Replacements in a nanobody against L-threonine aldolase

The target is low-specificity L-threonine aldolase from Cytobacillus firmus: MRERLAEDHENAQYLAQQLGQIKGIEIVNQVDTNIIVADVKNLKMNSSEFVEKLRAEGVLSGTFGPSYVRFVTHYDVNRSQLEHAITAIQKTADQII

The starting nanobody, numbered sequentially like the target: QVQLVESGGGLVQAGDSLRLSCAASGLTSSIDIMGWFRQAPGREREFVASIDKDGTPIYGTDSVKGRFAISRDNAKNTMYLQMNSLKPEDTAVYYCAAAPGEYSPEGDDYWGQGTQVTVSS

Here is the predicted structure of the unmutated complex.
């Protein structure tokens, strides 16, 4: 469990670093765990629309209020899945509603 | 449907502490995460902290981490925010929020009406 949590944290930190570079996305928590909270208020869509579009790309996430999106990295996520998620999030962030 | 009621706000001096409470009622079995947001006059709403069913906290900025502590009593469906070393910039309406454990594309979950916290210098 402890080793799995450490791997989850490293993946979350990498994901948060990459997502924080996307225009319109702000990481609003200190990423010390496997959970990332992103503020998407500066995108052209709300959090529910963002989550729905990501689901269509095979990326699961959750909302937390009208402009916040939660990402949870699980221990079985490999590098390919992580890079797919980053690509899908970037693609979604670039869309205009 | 879930209803959230905040309490514990008020007027205090810089350096003081306050403890906010958020009581959830209704169909609370679906709630996985609870959290606090705040909005100061003329500013955008800001994430403060959240806590899941296991008691794992997430804090916003570094200035909140170390001064604020979030906790949760699952038996009472109540979440608390202990705010220490309060500063005038902490002045805001604080909102309680709750979300289910399943991903939901249909929209936002539940929000309280907010409680005013005012910190005078």
């Amino acid at each position: 469990m402890r080793e799995r949590l450490a791997e989850d944290h490293e993946n979350a930190q990498y994901l948060a670093q990459q997502l924080g570079q996307i225009k319109g996305i702000e990481i609003v928590n200190q990423v010390d765990t496997n959970i990332i909270v992103a503020d998407v208020k500066n995108l052209k869509m709300n959090s529910s629309e963002f989550v729905e579009k990501l689901r269509a790309e095979g990326v699961l996430s959750g909302t937390f209020g009208p402009s916040y999106v939660r990402f949870v990295t699980h221990y079985d996520v490999n590098r390919s899945q992580l890079e797919h998620a980053i690509t899908a999030i970037q693609k979604t962030a670039d869309q205009i509603i | 449907q879930v209803q959230l009621v905040e309490s514990g706000g008020g007027l205090v001096q810089a350096g003081d502490s306050l403890r906010l409470s958020c009581a959830a009622s209704g169909l609370t079995s679906s709630i996985d995460i609870m959290g606090w947001f705040r909005q100061a006059p003329g500013r955008e709403r800001e994430f403060v902290a959240s806590i899941d069913k296991d008691g794992t906290p997430i804090y916003g900025t570094d200035s909140v981490k170390g001064r604020f502590a979030i906790s949760r009593d699952n038996a009472k469906n109540t979440m608390y925010l202990q705010m220490n070393s309060l500063k005038p910039e902490d002045t805001a309406v604080y909102y309680c929020a709750a979300a289910p454990g399943e991903y939901s594309p249909e929209g936002d979950d539940y929000w309280g009406q907010g409680t005013q916290v005012t910190v005078s210098s």

All structures and outcomes here come from computed predictions, not from experiments.

Problem: Is the Y59H/Y103F mutant predicted to bind more tightly than the starting design?

Solution: No, predicted binding is essentially unchanged. The start has no reliable docking position. In the mutant, His59 in CDR2 forms a backbone-to-backbone hydrogen bond with target Gln30, and Phe103 in CDR3 rests against target Leu60 and Ser61. These contacts bring no gain, so the start remains the current lead.

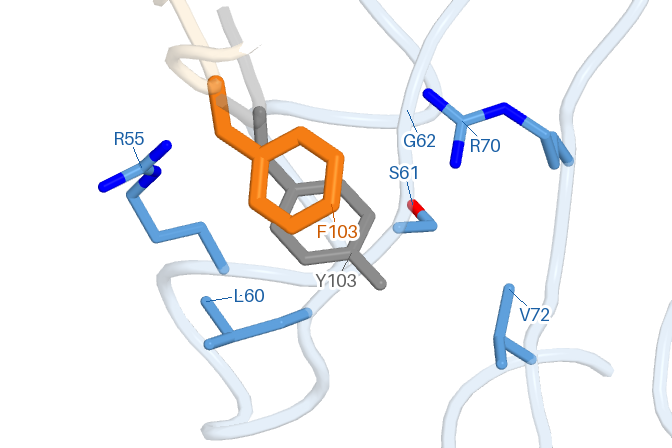
Y103F near target Leu60 and Ser61, with the old side chain gray, the new one orange and target residues blue. The close-ups each come from a single predicted structure, whose polar contacts are dashed; the text counts only contacts that most of the models share.

Problem: Does T56L clear the bar of matching the current lead?

Solution: Yes, it is predicted to be about level. Neither polar threonine nor greasy leucine at this CDR2 position yields a settled complex, and the lead stays.

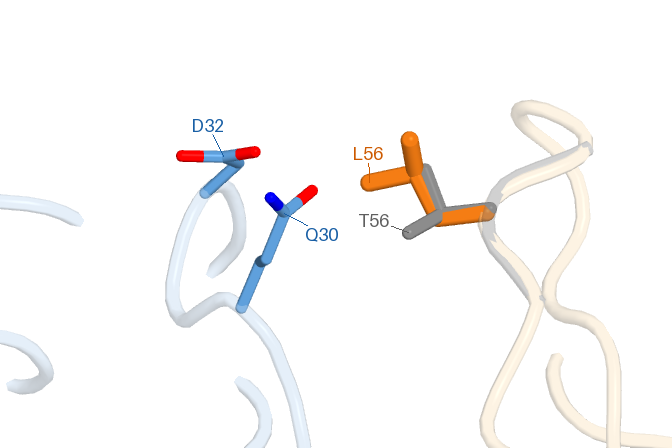
T56L near target Gln30 and Asp32, with the old binder laid onto the new pose.

Problem: Is the binder worse after I33T/Y103F?

Solution: Yes, it is predicted to bind worse. CDR1 gets a smaller, more polar residue and CDR3 loses a hydroxyl, but neither design docks reliably, so contacts cannot explain the drop.

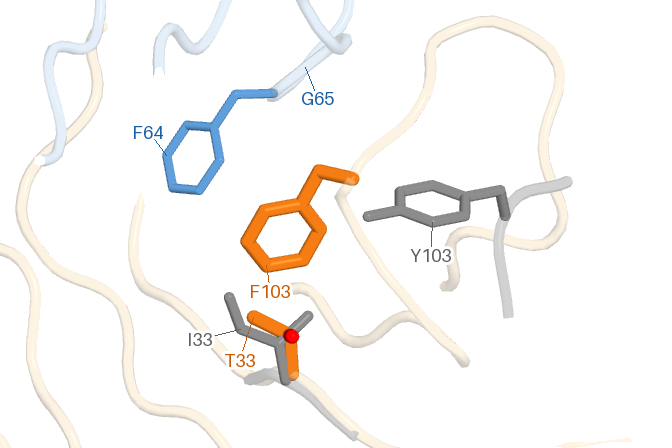
I33T/Y103F with target Phe64 and Gly65, the old binder laid onto the new pose.

Problem: Imagine a mutant that differs from the current lead only by S104N. How would its affinity compare?

Solution: Predicted affinity is comparable. Exchanging one small polar CDR3 residue for another leaves the docking uncertain, and the replacement is not kept.

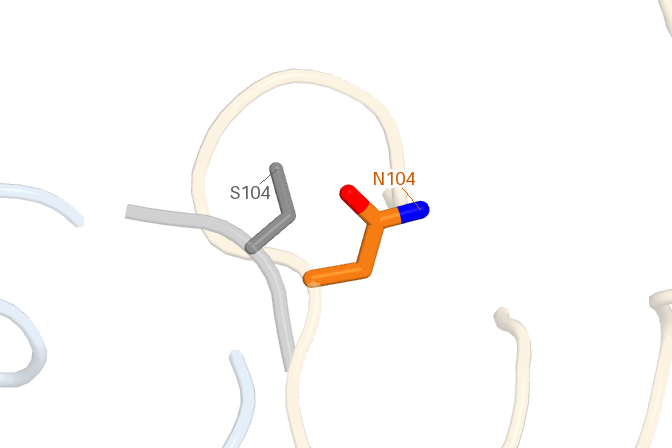
S104N, with no target residue close enough to draw.

Problem: Does G35W/I58H weaken or strengthen binding?

Solution: It weakens predicted binding. Bulky tryptophan enters CDR1 and histidine enters CDR2, but without a trustworthy complex the cause is unclear.

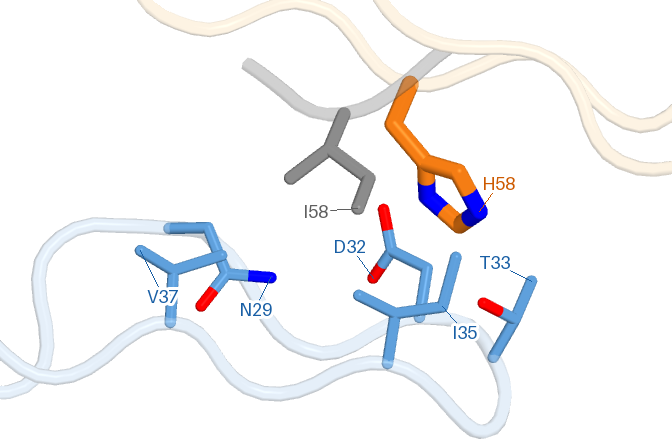
I58H near target Asn29, Ile35 and Val37.

Problem: Does I33Y/A98Y make this a weaker binder?

Solution: No, a stronger one by prediction, and it becomes the current lead. The binder now settles into place, with Tyr33 in CDR1 lying against target Arg70 and Tyr98 in CDR3 grazing target Phe64. A flat aromatic ring suits arginine's long, positively charged side chain, which may help, although the two replacements cannot be judged separately.

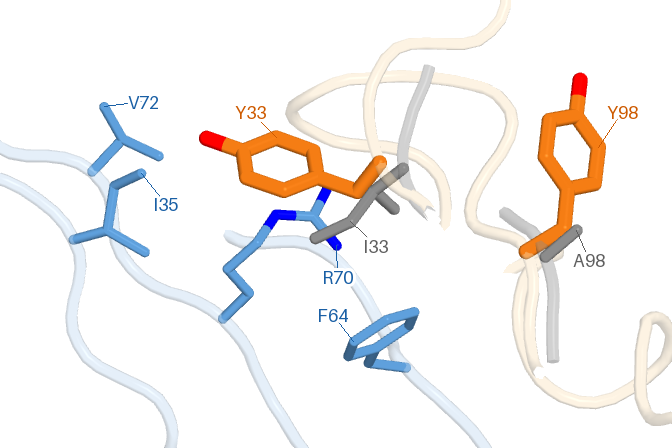
I33Y/A98Y near target Phe64 and Arg70.

Problem: Does the G35L/E102M/Y103S/E106L mutant bind more tightly than the current lead?

Solution: No, predicted binding is far weaker. In the lead's CDR3, Glu102 and Tyr103 both hydrogen-bond to target His74; Glu102 also packs against target Val72, and Tyr103 against target Leu60 and Ser61. Binder Gly35 and Glu106 make only glancing contact. The mutant loses its defined docking, perhaps because methionine and serine cannot reproduce that network, though either leucine could contribute.

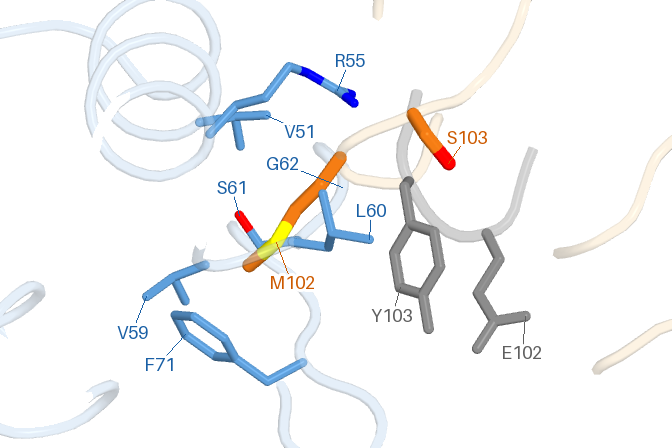
E102M/Y103S near target Arg55, Leu60 and Ser61, with the mutant laid onto the earlier design's pose.

Problem: Is the I58T mutant at least as good as the current lead?

Solution: Yes, it is predicted to surpass it, and it takes over. Ile58 in CDR2 packed against target Asn29 and Ile35. Threonine keeps the Asn29 packing and adds hydrogen bonds to Asn29 and the backbone of target Gln30. Its hydroxyl seems to suit this polar loop enough to outweigh some lost CDR3 contacts.

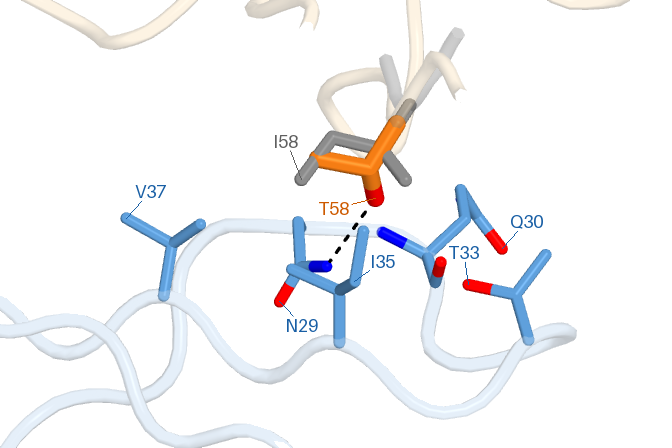
I58T near target Asn29, Gln30 and Ile35.

Problem: Does D109L leave the binder worse than the current lead?

Solution: Yes, it is predicted to bind far worse. Asp109 in CDR3 lay against target Phe64 and Gly65 and hydrogen-bonded to the Gly65 backbone. With leucine, no dependable complex forms. A purely hydrophobic side chain may be unwelcome beside this stretch of backbone.

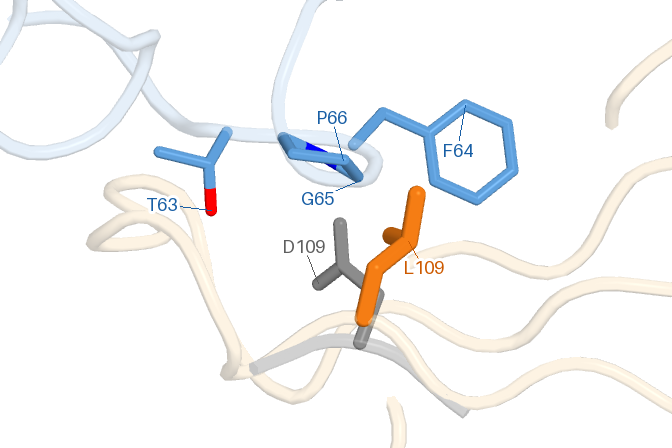
D109L near target Phe64 and Gly65, with the mutant laid onto the earlier design's pose.

Problem: Suppose the current lead receives S29E/D52E/P105S/D109N. How would its affinity compare?

Solution: Predicted affinity is higher, and all four replacements carry forward. In CDR2, Asp52 only brushed target Ile35, whereas the longer glutamate packs against it and forms a salt bridge with target Arg70. In CDR3, Ser105 keeps proline's backbone hydrogen bond to target Ser48, packs more widely and adds a hydrogen bond to target Glu52. Binder position 29 makes no lasting contact either way. Asn109 gives up aspartate's contacts, so those are dispensable in this combination. No single replacement can claim the gain.

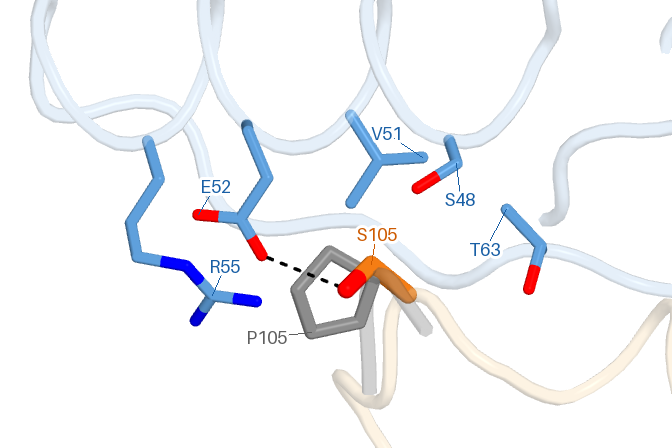
P105S near target Ser48, Val51 and Glu52.

Problem: Does A97G/G107R strengthen or weaken binding?

Solution: It greatly weakens predicted binding. CDR3 position 97 still just grazes target Phe64, but Arg107 loses the backbone hydrogen bond that glycine made to target Thr63. Despite new contacts nearby, binder Thr58 and Ser105 also lose hydrogen bonds, suggesting that a reshaped loop disturbs the wider interface.

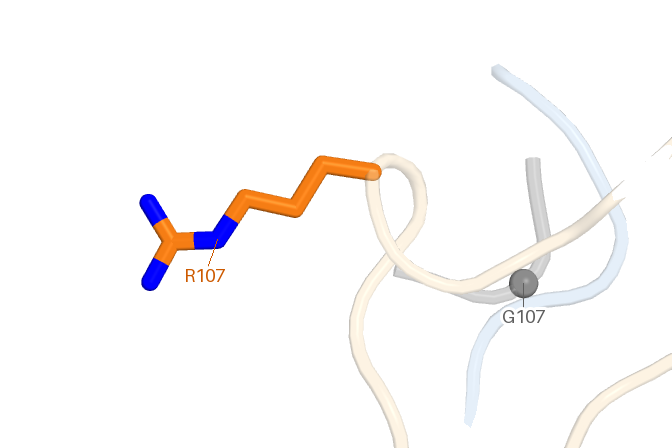
G107R, with the old binder laid onto the new pose and no target residue close enough to draw.

Problem: Is the T58I/Y103F mutant a weaker binder than the current lead?

Solution: Yes, far weaker in the prediction. Both replacements remove a hydroxyl. Ile58 still packs but loses the hydrogen bonds to target Asn29 and Gln30. Phe103 stays against target Leu60 and Ser61 but lacks the bond to target His74 that tyrosine makes in this lead. The earlier I58T result suggests that position 58 accounts for some of the loss.

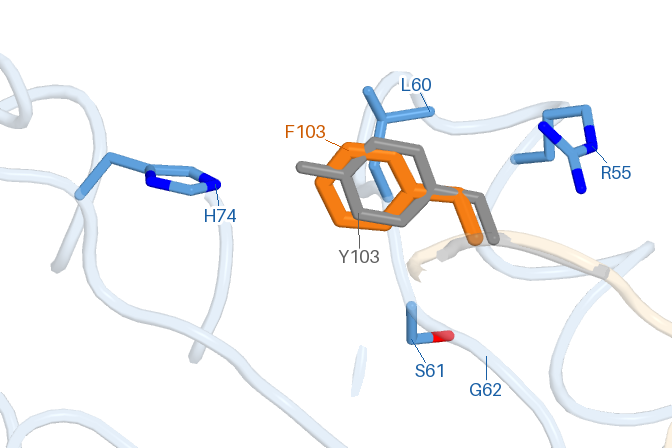
Y103F near target Leu60, Ser61 and His74.

Problem: Does the P57A/A99G mutant hold the target more tightly than the current lead?

Solution: Yes, it is predicted to bind more tightly and becomes the lead. Before and after, CDR2 position 57 only skims target Thr33, and CDR3 position 99 only skims target Thr63, so direct contacts explain little. The binder shifts, losing some contacts while its Thr58 packs against target Ile35 and its Ala97 against target Phe64. More flexible loops may permit this adjustment.

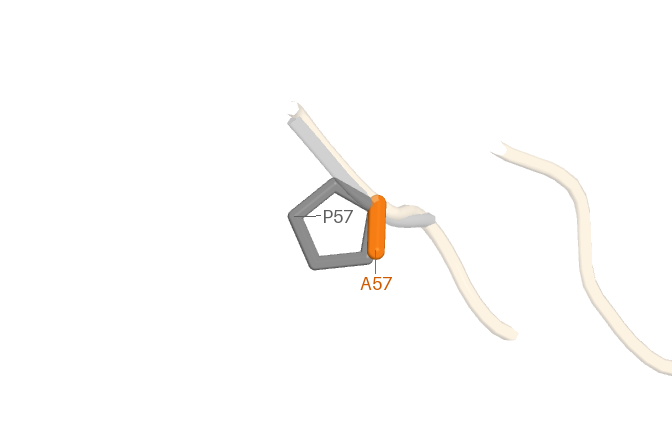
P57A, with no target residue close enough to draw.

Problem: Does Y33Q/S50K at least match the current lead?

Solution: No, it is predicted to fall far short. Binder Tyr33 packed against target Gly62, Phe64 and Arg70 and hydrogen-bonded to the backbone of target Thr63, while Ser50 in CDR2 also lay against Phe64. The mutant has no reliable docking. Glutamine lacks the ring, and lysine brings length and positive charge near Arg70; either could be responsible.

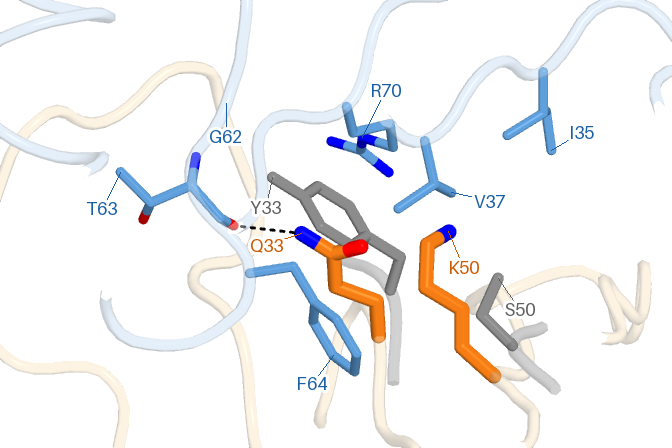
Y33Q/S50K near target Thr63, Phe64 and Arg70.

Problem: Is the binder worse after A97M?

Solution: Yes, predicted binding is far worse. Methionine packs against target Phe64 as alanine did, but the binder moves. Framework Arg45 loses its backbone hydrogen bond to target Tyr68, and framework Phe47 leaves target Val28 and Asn29 for Phe64 and Tyr68. The space probably accommodates only a small side chain.

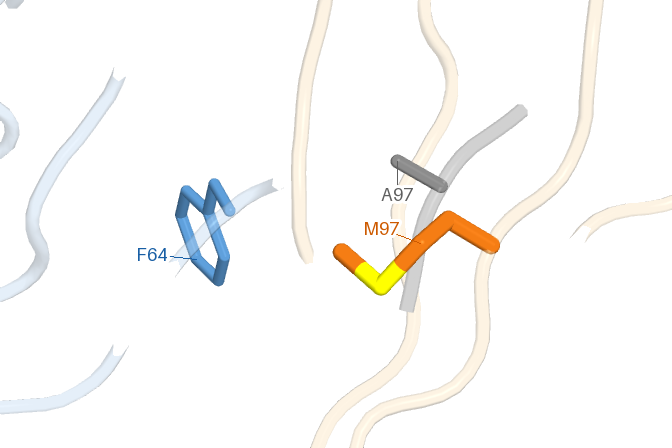
A97M beside target Phe64.

Problem: Imagine the current lead with only Y59S. How would its affinity compare?

Solution: Predicted affinity is lower. The backbone hydrogen bond to target Gln30 survives, but framework Lys65 loses its salt bridge to target Asp32, and framework Trp111 leaves target Pro66. Tyrosine may therefore support the interface indirectly.

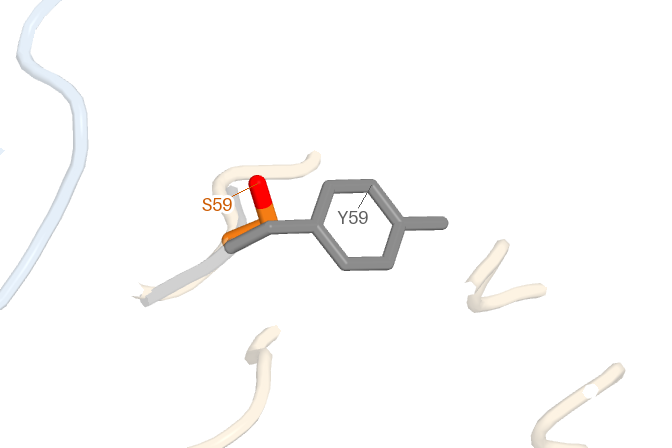
Y59S, with no target residue close enough to draw.

Problem: Does Y33F/Y59V/G101N/Y110L weaken or strengthen binding?

Solution: It weakens predicted binding sharply. Phe33 still meets target Phe64 and Arg70 but loses the hydrogen bond to target Thr63, as does Asn101 in CDR3. Leu110, also in CDR3, loses tyrosine's hydrogen bond to target Ser48 and its packing against target Gly65 and Pro66. Val59 keeps its backbone bond, yet binder Lys65 again loses its salt bridge. The blame cannot be divided among the four.

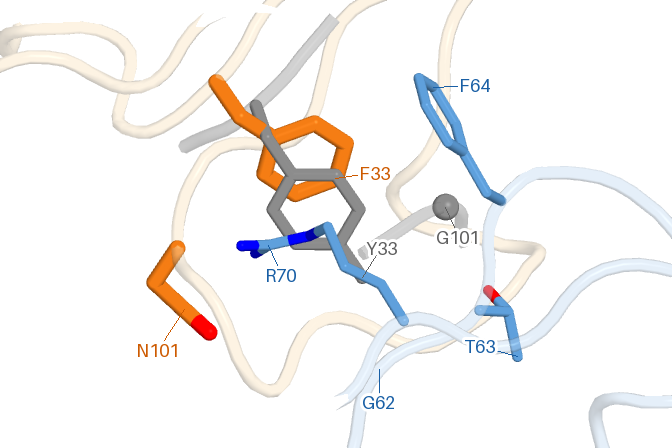
Y33F/G101N near target Thr63, Phe64 and Arg70.

The best design overall, predicted to bind far better than the start, carries S29E/I33Y/D52E/P57A/I58T/A98Y/A99G/P105S/D109N: QVQLVESGGGLVQAGDSLRLSCAASGLTESIDYMGWFRQAPGREREFVASIEKDGTATYGTDSVKGRFAISRDNAKNTMYLQMNSLKPEDTAVYYCAYGPGEYSSEGDNYWGQGTQVTVSS

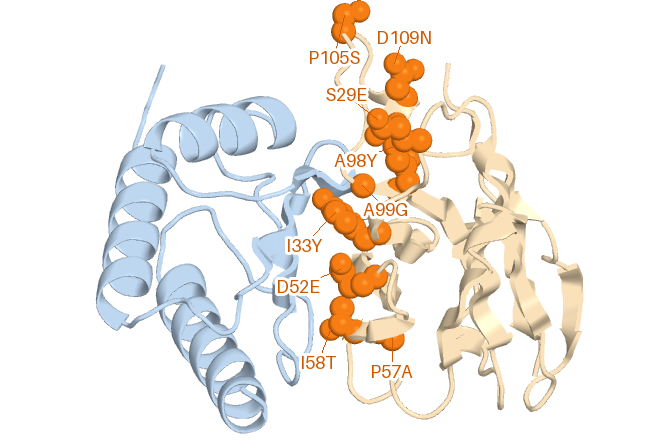
The final complex, with the target pale blue, the binder pale orange and side chains that differ from the start as orange spheres.

The predictions favor a binder that surrounds target Phe64 with aromatic Tyr33 and framework Phe37, alongside small Ser50 and Ala97. Target Arg70 suits the Tyr33 ring and the negative charge of binder Glu52. The target's Asn29 and Gln30 loop favors a small hydrogen-bonding residue at 58, with tyrosine retained at 59. Binder Gly101 bonds through its backbone to target Thr63, while Tyr110 and Trp111 cover target Gly65 and Pro66. The framework adds Phe47 packing, the Arg45 backbone bond, and salt bridges from Glu44 and Lys65 to target Lys41 and Asp32, respectively.

The predictions argue against bulk at 97, leucine at 109, serine at 59 and isoleucine at 58. Less certainly, since these changes came in groups, they also discourage replacing Tyr33, Tyr103 or Tyr110, or enlarging Ser50, Gly101 or Gly107.